# Mutating an antibody Fv against a FeoC-like transcriptional regulator

The target was a FeoC-like transcriptional regulator from Chromatiaceae.

Target (residues written without a prefix): MLADVRAYLRERPLASLQDIALHLKVPPEVAQELCAVWVRKGRAERIDCASGCANCQLCQGPPAELYRWRD

Starting Fv (heavy chain H: and light chain L:, each numbered sequentially): VH: EVQLVESGGGLVQPGGSLRLSCAASGFTLSNYDMHWVRQAPGKGLEWVAYIITKISYTSYADSVKGRFTISADTSKNTAYLQMNSLRAEDTAVYYCARDGTDRSPESYYQQADYLDYWGQGTLVTVSS VL: DIQMTQSPSSLSASVGDRVTITCRASQSIGTNLAWYQQKPGKAPKLLIYSATSLQSGVPSRFSGSRSGTDFTLTISSLQPEDFATYYCQQLRDEPYTFGQGTKVEIK

The predicted pose of the binder on its target:
């Protein structure tokens, strides 16, 4: 599952937590913990679009938890 | 005070089974990830297995995959390593170790994985 | 798998010496590298995490550095309690491999 998260994020510029969870066929809470592994290692970035997202074209939909690969 | 105490080691014949326990105190097991690391007599450290306790995600070294199972019981604050189909090359001291990564949101971006607390180890000997 | 090549495998040094131990990764691991100290009959003890960060309670004579895939543990002035075996570990990708170890002995 960790490698699946990496592959999914590497194939696209950005992904929502919901889309990652659907891809992995797991609850969003499980997907979040898997994504957290990559964020802690400095290989992924978490983008929180809840509030204070100034200059944030990435956050044009409803508030969402987004991830992108950083490598 | 963070402590990890391994138990369950001993002498076992090839092909046998053994379950190791890692009793944790001073922290809540479900908030941390856990590793097993082994050291054959006179040899270096070898990573064995890892569990994300919060979601029960597990990962194994190829040398033990299919034979060993890492698990956790959060109600007993204890991690386990079930070892099946044991071989002579599995003879080692087995350590459990805590991944020091706190899963709180404010700690996410500022910590890398590392094994901050280790148990004393338990010896497993696989011999006829 | 990421291989961690540690050098030297052993060294002899005197109290007060500056000691340098090197660990090379077979591919980029960023700063996902830890250093451990192990004394005979004891569990390993964390010294350095994230390649350069000193663990709480570890003496300041220990330091870590990185140049690309080369990582260095330095003991600025060796003390009697520093005679031990030292290991690096990468935590970039599974399996989370260790170096072979470096034994530091009294000269």
């Amino acid at each position: 599952m960790l490698a699946d998260v990496r592959a999914y994020l590497r194939e696209r510029p950005l992904a929502s937590l919901q889309d990652i969870a659907l891809h992995l066929k797991v609850p969003p809470e499980v997907a979040q913990e898997l994504c957290a592994v990559w964020v802690r290692k400095g290989r992924a970035e978490r983008i929180d679009c809840a509030s204070g997202c100034a200059n944030c074209q990435l956050c044009q939909g409803p508030p969402a938890e987004l991830y992108r690969w950083r490598d | 005070e963070v402590q990890l105490v391994e138990s369950g080691g001993g002498l076992v014949q090839p092909g046998g089974s053994l379950r190791l326990s890692c009793a944790a105190s001073g922290f809540t097991l479900s908030n941390y990830d856990m590793h097993w690391v082994r050291q054959a007599p006179g040899k270096g450290l070898e990573w064995v297995a890892y569990i994300i306790t919060k979601i029960s995600y597990t990962s194994y070294a190829d040398s033990v995959k299919g034979r060993f199972t890492i698990s956790a019981d959060t109600s007993k604050n204890t991690a386990y390593l079930q070892m099946n189909s044991l071989r002579a090359e599995d003879t080692a001291v087995y350590y459990c170790a805590r991944d020091g990564t706190d899963r709180s949101p404010e700690s996410y971006y500022q910590q890398a994985d590392y094994l901050d607390y280790w148990g004393q180890g338990t010896l497993v000997t696989v011999s006829s | 798998d990421i291989q961690m090549t540690q050098s030297p495998s052993s060294l002899s040094a005197s109290v007060g010496d500056r000691v340098t131990i090197t660990c090379r990764a077979s591919q980029s691991i960023g700063t996902n590298l830890a250093w451990y100290q192990q004394k005979p009959g004891k569990a390993p003890k964390l010294l350095i995490y994230s390649a350069t960060s000193l663990q709480s309670g570890v003496p300041s004579r220990f330091s870590g550095s990185r140049s690309g895939t080369d990582f260095t543990l330095t003991i600025s002035s060796l003390q009697p309690e520093d005679f031990a075996t030292y290991y690096c570990q990468q935590l970039r990708d599974e399996p989370y491999t260790f170096g072979q170890g470096t034994k530091v002995e009294i000269k």

All structures, and the effects of every sequence change, were predicted by computer rather than measured.

1. Owing to H:Y50M and L:E94V, the complex was predicted to weaken sharply. H:Tyr50 in CDR-H2 had only grazed the target's Val37 and Arg40, and L:Glu94 in CDR-L3 had just reached Leu2. The mutant could not be placed reliably on the target, and such marginal contacts did not explain so large a loss. The starting design remained the current lead.

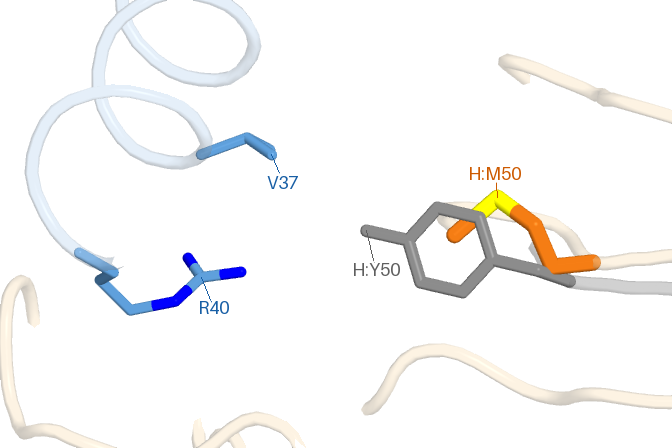
H:Y50M near target Val37 and Arg40, with the old side chain gray, the new one orange and target residues blue. Each close-up shows one of several predicted models, with close polar atoms joined by dashes; the text goes by what most predictions agree on, which may be fewer bonds.

2. The takeaway for H:Y109F and L:R92W was that predicted binding improved. L:Arg92 in CDR-L3 had pressed against Arg43, bringing two positive charges together. Tryptophan kept the packing and added a hydrogen bond from its backbone, plausibly relieving the repulsion as well. In CDR-H3, H:Phe109 retained the tyrosine's contact with Arg46 but not Val39, while H:Tyr108 gained a hydrogen bond to Gln32. Both mutations entered the current lead.

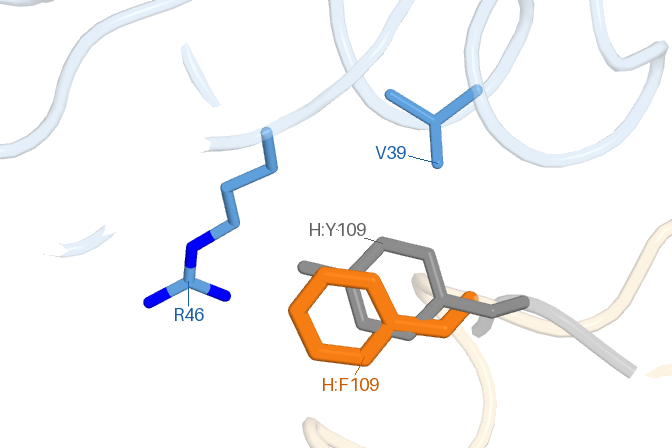
H:Y109F with target Val39 and Arg46.

3. In silico, H:R103N and H:F109L lowered affinity for the target. H:Arg103 in CDR-H3 had held Glu33 through a salt bridge and a hydrogen bond to its backbone, whereas the shorter, neutral asparagine merely brushed Arg40. H:Leu109 lost the contact with Arg46, and H:Tyr108 let go of Gln32 and Ala36. The loop seemed to have loosened its grip, and the pair was discarded.

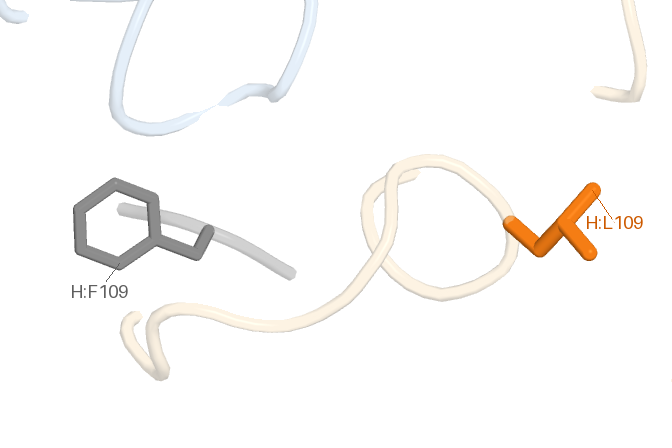
H:F109L, with the old binder overlaid on the new pose and no target residue near enough to draw.

4. With H:D33W and L:W92Y, the modelled complex weakened. H:Asp33 in CDR-H1 exchanged its salt bridge to Arg40 for tryptophan packing against Val37 and Arg40, while H:Asp99 and H:Asp113 took up bridges to that arginine. L:Tyr92 kept the earlier contacts with Arg43 and added a hydrogen bond. These apparent gains left the decline unexplained, and neither mutation was kept.

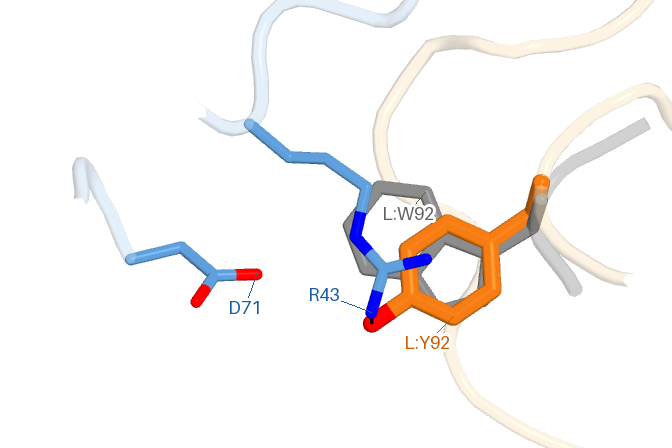
L:W92Y with target Arg43 and Asp71.

5. For H:D33Q and L:Y96W, predicted binding held steady. Glutamine gave up the salt bridge to Arg40, but H:Asp113 formed one instead. In CDR-L3, L:Trp96 lost the tyrosine's hydrogen bond to Lys41, yet still lay against that lysine and also reached Leu2. Gains and losses may have cancelled, and the current lead was unchanged.

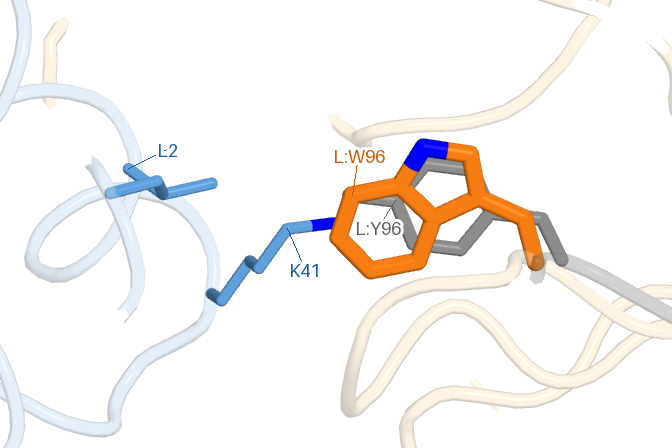
L:Y96W with target Leu2 and Lys41.

6. In silico, H:I52L and L:Y96F reduced affinity. H:Ile52 in CDR-H2 had sat at the edge of Leu34 and Val37, and leucine settled against Val37. L:Phe96, lacking the hydroxyl, lost the hydrogen bond to Lys41 and most of the packing. Since tryptophan had been tolerated without that bond, the packing may have mattered more, although the effect of H:I52L could not be separated. Both were dropped.

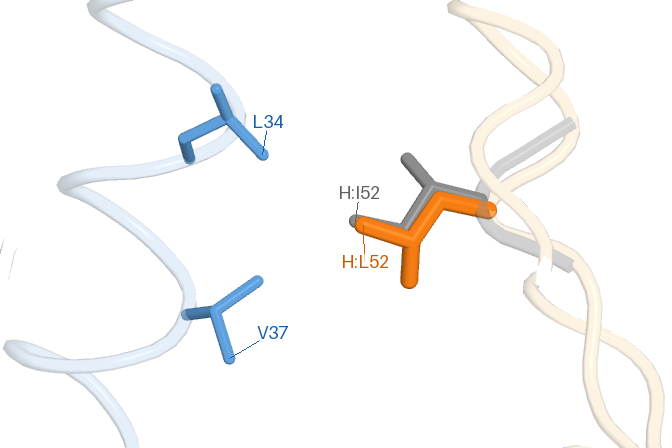
H:I52L with target Leu34 and Val37.

7. Owing to H:I55F and H:Y108L, the predicted complex became much weaker. H:Ile55 in CDR-H2 had fitted against Val30, Glu33 and Leu34, and the larger phenylalanine traded Val30 for Val37. H:Leu108 lost the hydrogen bond to Gln32 but packed against Gln32, Glu33 and Ala36, and its backbone bonded to Arg40. H:Tyr57 lost Leu34, and L:Asn32 and L:Leu91 lost contacts with Lys41, suggesting a shift across the whole interface. The pair was rejected.

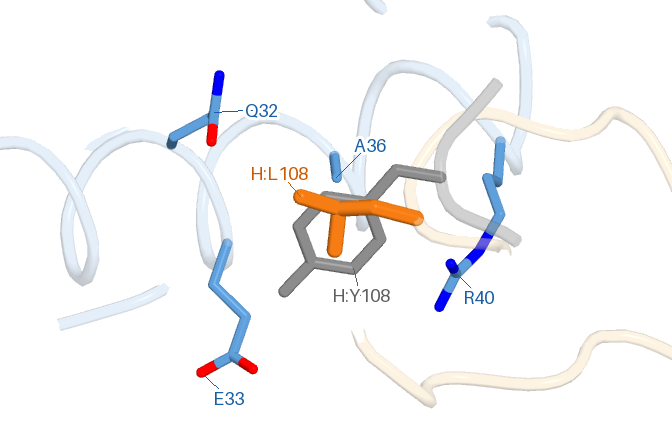
H:Y108L with target Gln32, Glu33, Ala36 and Arg40, the old binder overlaid on the new pose.

8. The result for H:Q111M and L:D93N was that predicted binding deteriorated. L:Asp93 in CDR-L3 had formed salt bridges with Arg6 and Arg43, while asparagine, similar in shape but uncharged, offered only a hydrogen bond to Arg43. In CDR-H3, methionine gave up most of H:Gln111's packing against Arg40 and Gly42. Either loss could have contributed, and the current lead stood.

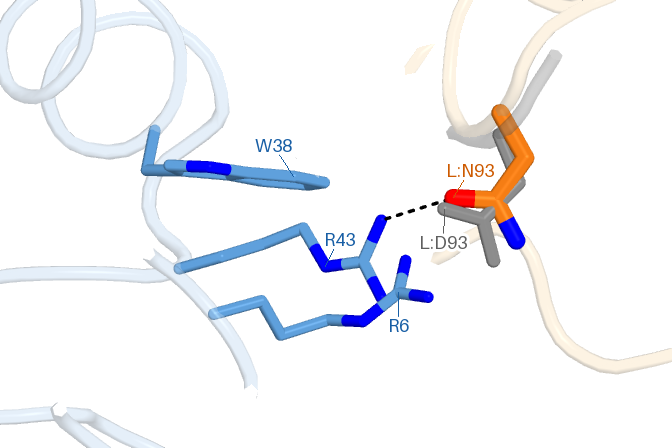
L:D93N with target Arg6, Trp38 and Arg43.

9. In silico, H:R103L and H:Y108L left affinity about the same. H:Leu103 surrendered the arginine's bonds to Glu33 but also removed a positive charge near Arg40. H:Leu108 made the same contacts as in step 7, which pointed to H:I55F as the likelier cause of that earlier loss. The bridge to Glu33 appeared dispensable, at least alongside H:Leu108. Neither mutation was adopted.

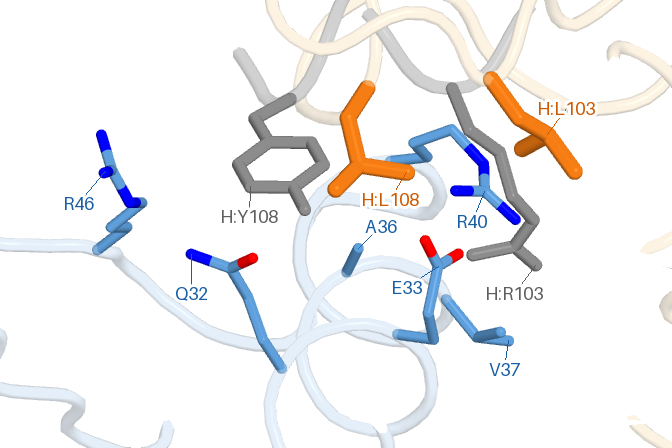
H:Y108L and H:R103L with target Gln32, Glu33, Ala36, Val37, Arg40 and Arg46.

10. With H:A112Y and L:W92D, the complex was predicted to strengthen. L:Asp92 replaced aromatic packing with a salt bridge to Arg43, and the backbone of L:Ser28 in CDR-L1 also bonded to that arginine. In CDR-H3, H:Tyr112 made no lasting contact and lost the alanine's backbone hydrogen bond with Arg40, while H:Tyr108 and H:Phe109 withdrew from Gln32, Ala36 and Arg46. The new charge pair was the most evident explanation, though it was not tested alone. This design became the current lead.

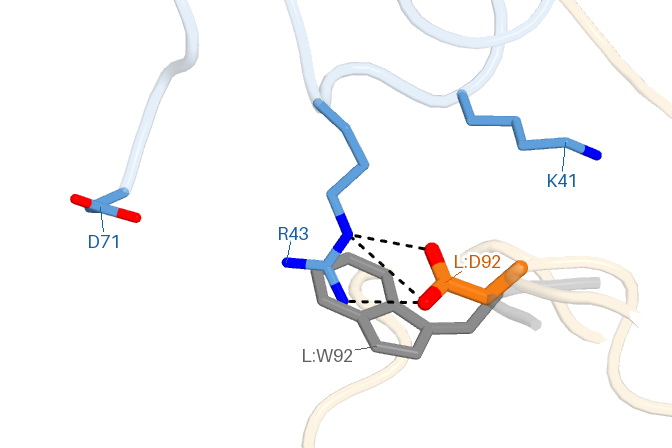
L:W92D with target Lys41, Arg43 and Asp71.

11. The takeaway for L:N32D and L:D93W was that predicted binding deteriorated severely. L:Asn32 in CDR-L1 had rested on Lys41 and hydrogen-bonded to its backbone, and L:Asp93 had paired with Arg6. No dependable pose emerged for the mutant. Aspartate cannot donate a hydrogen bond as an amide does, and tryptophan cannot form a salt bridge, so both anchors may have failed. The mutations were discarded.

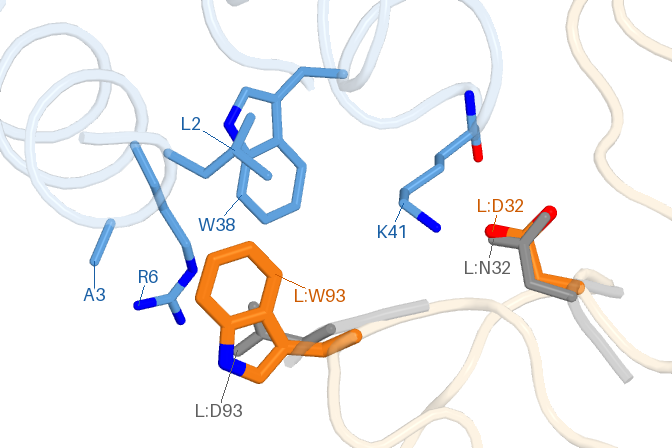
L:D93W and L:N32D with target Leu2, Ala3, Arg6, Trp38 and Lys41.

12. In silico, H:Y108F and L:S28I had little effect on affinity. H:Tyr108 by now only skimmed Arg46, so phenylalanine forfeited little by making no stable contact. L:Ile28 preserved the hydrogen bond to Arg43, which came from the binder's backbone and did not require serine. The current lead was retained.

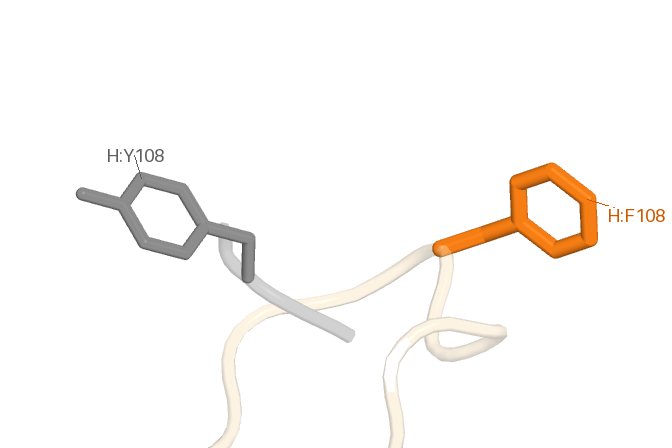
H:Y108F, with the old binder overlaid on the new pose and no target residue near enough to draw.

13. Owing to H:T101V and H:E106Y, both in CDR-H3, the modelled complex strengthened. Valine, with a methyl in place of threonine's hydroxyl, continued to pack against Arg40. Neither residue at H:106 made a persistent contact. H:Gln110 gained a hydrogen bond to the backbone of Arg40, while H:Arg103 lost its bond to the backbone of Glu33. The benefit may therefore have come indirectly, through loop shape. Both mutations joined the current lead.

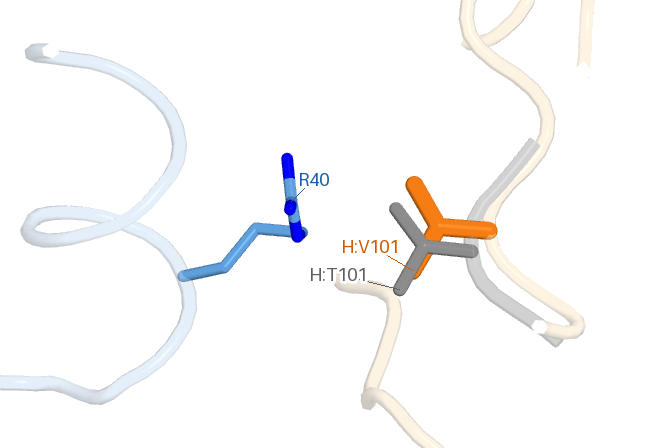
H:T101V with target Arg40.

14. For H:S107Y and L:D92W, predicted binding fell steeply. Position H:107 in CDR-H3 stayed clear of the target with either side chain. Restoring L:Trp92 exchanged the salt bridge to Arg43 for packing and a backbone hydrogen bond, and L:Ser28 lost its hold on that arginine. New heavy-chain contacts with Arg40 and Lys41 apparently did not compensate, and the pair was dropped.

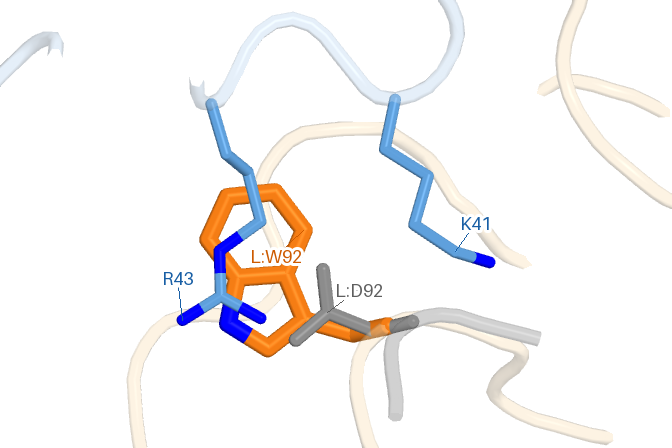
L:D92W with target Lys41 and Arg43.

15. In silico, H:S30E and L:N32Q lowered affinity. Neither serine nor glutamate at H:30 in CDR-H1 engaged the target. L:Gln32 still lay against Lys41 but no longer bonded to its backbone, probably because the extra methylene misplaced the amide. That was the only visible loss, and the current lead was unchanged.

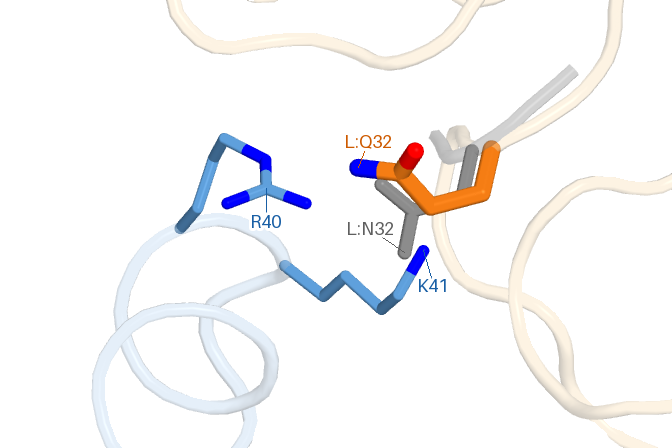
L:N32Q with target Arg40 and Lys41.

16. With H:Q110P and L:D92W, the predicted complex weakened. Proline in CDR-H3 touched Gly42 but could not reproduce H:Gln110's hydrogen bond to the Arg40 backbone. L:Trp92 again lacked the salt bridge to Arg43, although L:Asp93 picked one up, and L:Ser28 and L:Asn32 lost their contacts with Arg43 and Lys41. Together with steps 10 and 14, this suggested that aspartate suited L:92 better than tryptophan. Neither mutation was kept.

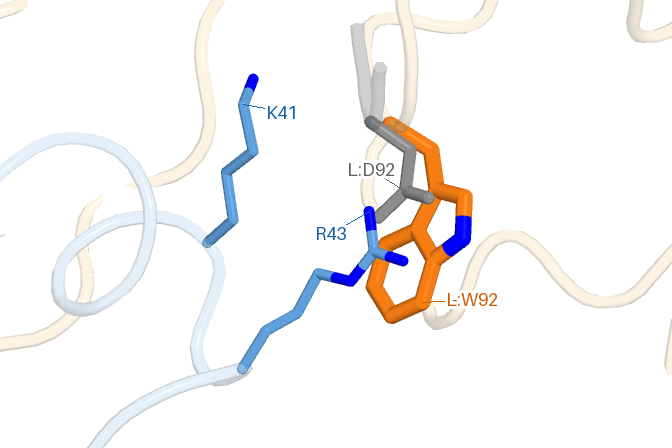
L:D92W with target Lys41 and Arg43.

17. The takeaway for L:L91E and L:D92E, both in CDR-L3, was that predicted binding held steady. L:Glu91 kept the backbone hydrogen bond to Lys41, but its charge found no salt-bridge partner. L:Glu92 preserved the bridge to Arg43 and packed against it, suggesting that charge mattered more than length there. H:Arg103 regained its bond to the Glu33 backbone as H:Gln110 lost its bond to Arg40. The current lead stood.

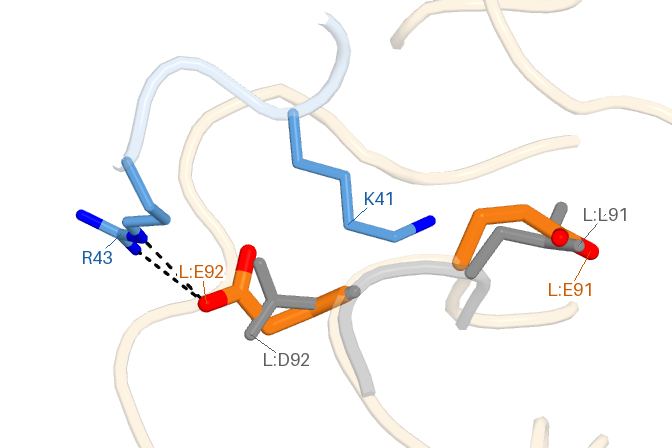
L:D92E and L:L91E with target Lys41 and Arg43.

The best design was that of step 13, carrying H:T101V, H:E106Y, H:Y109F, H:A112Y and L:R92D. It was predicted to bind far better than the starting Fv, although its modelled interface was only moderately confident.

Final Fv: VH: EVQLVESGGGLVQPGGSLRLSCAASGFTLSNYDMHWVRQAPGKGLEWVAYIITKISYTSYADSVKGRFTISADTSKNTAYLQMNSLRAEDTAVYYCARDGVDRSPYSYFQQYDYLDYWGQGTLVTVSS VL: DIQMTQSPSSLSASVGDRVTITCRASQSIGTNLAWYQQKPGKAPKLLIYSATSLQSGVPSRFSGSRSGTDFTLTISSLQPEDFATYYCQQLDDEPYTFGQGTKVEIK

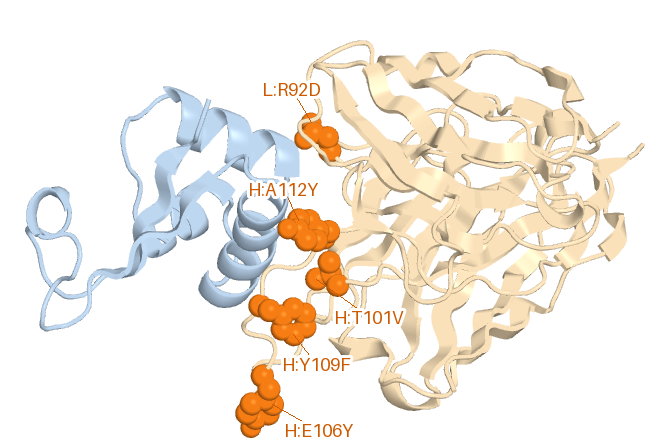
The whole final complex, with the target pale blue, the binder pale orange and side chains that differ from the start as orange spheres.

Overall, the predictions favored acidic side chains placed directly against the target's basic residues: aspartate or glutamate at L:92 for Arg43, aspartate at L:93 for Arg6, and H:Asp113 for Arg40 and Lys41. Around the target's Arg40 and Lys41, they favored asparagine at L:32 and glutamine at H:110 to bond to the backbone, compact valine packing at H:101, and tyrosine or tryptophan at L:96. The helical patch around Val30 and Leu34 suited an aliphatic isoleucine at H:55, with H:Tyr57 covering Met1, Leu2 and Leu34. H:Lys54 and H:Arg103 paired with Glu33, though the arginine appeared replaceable in one combination.

The predictions argued against a positive charge at L:92 or an aromatic in place of its acid, loss of the charge at L:93, a longer or acidic side chain at L:32, and a bulky ring at H:55. They also favored leaving H:Tyr50 and L:Glu94 intact, despite their light contacts in the starting design. Because every step paired two mutations, these preferences for individual positions remained inferences.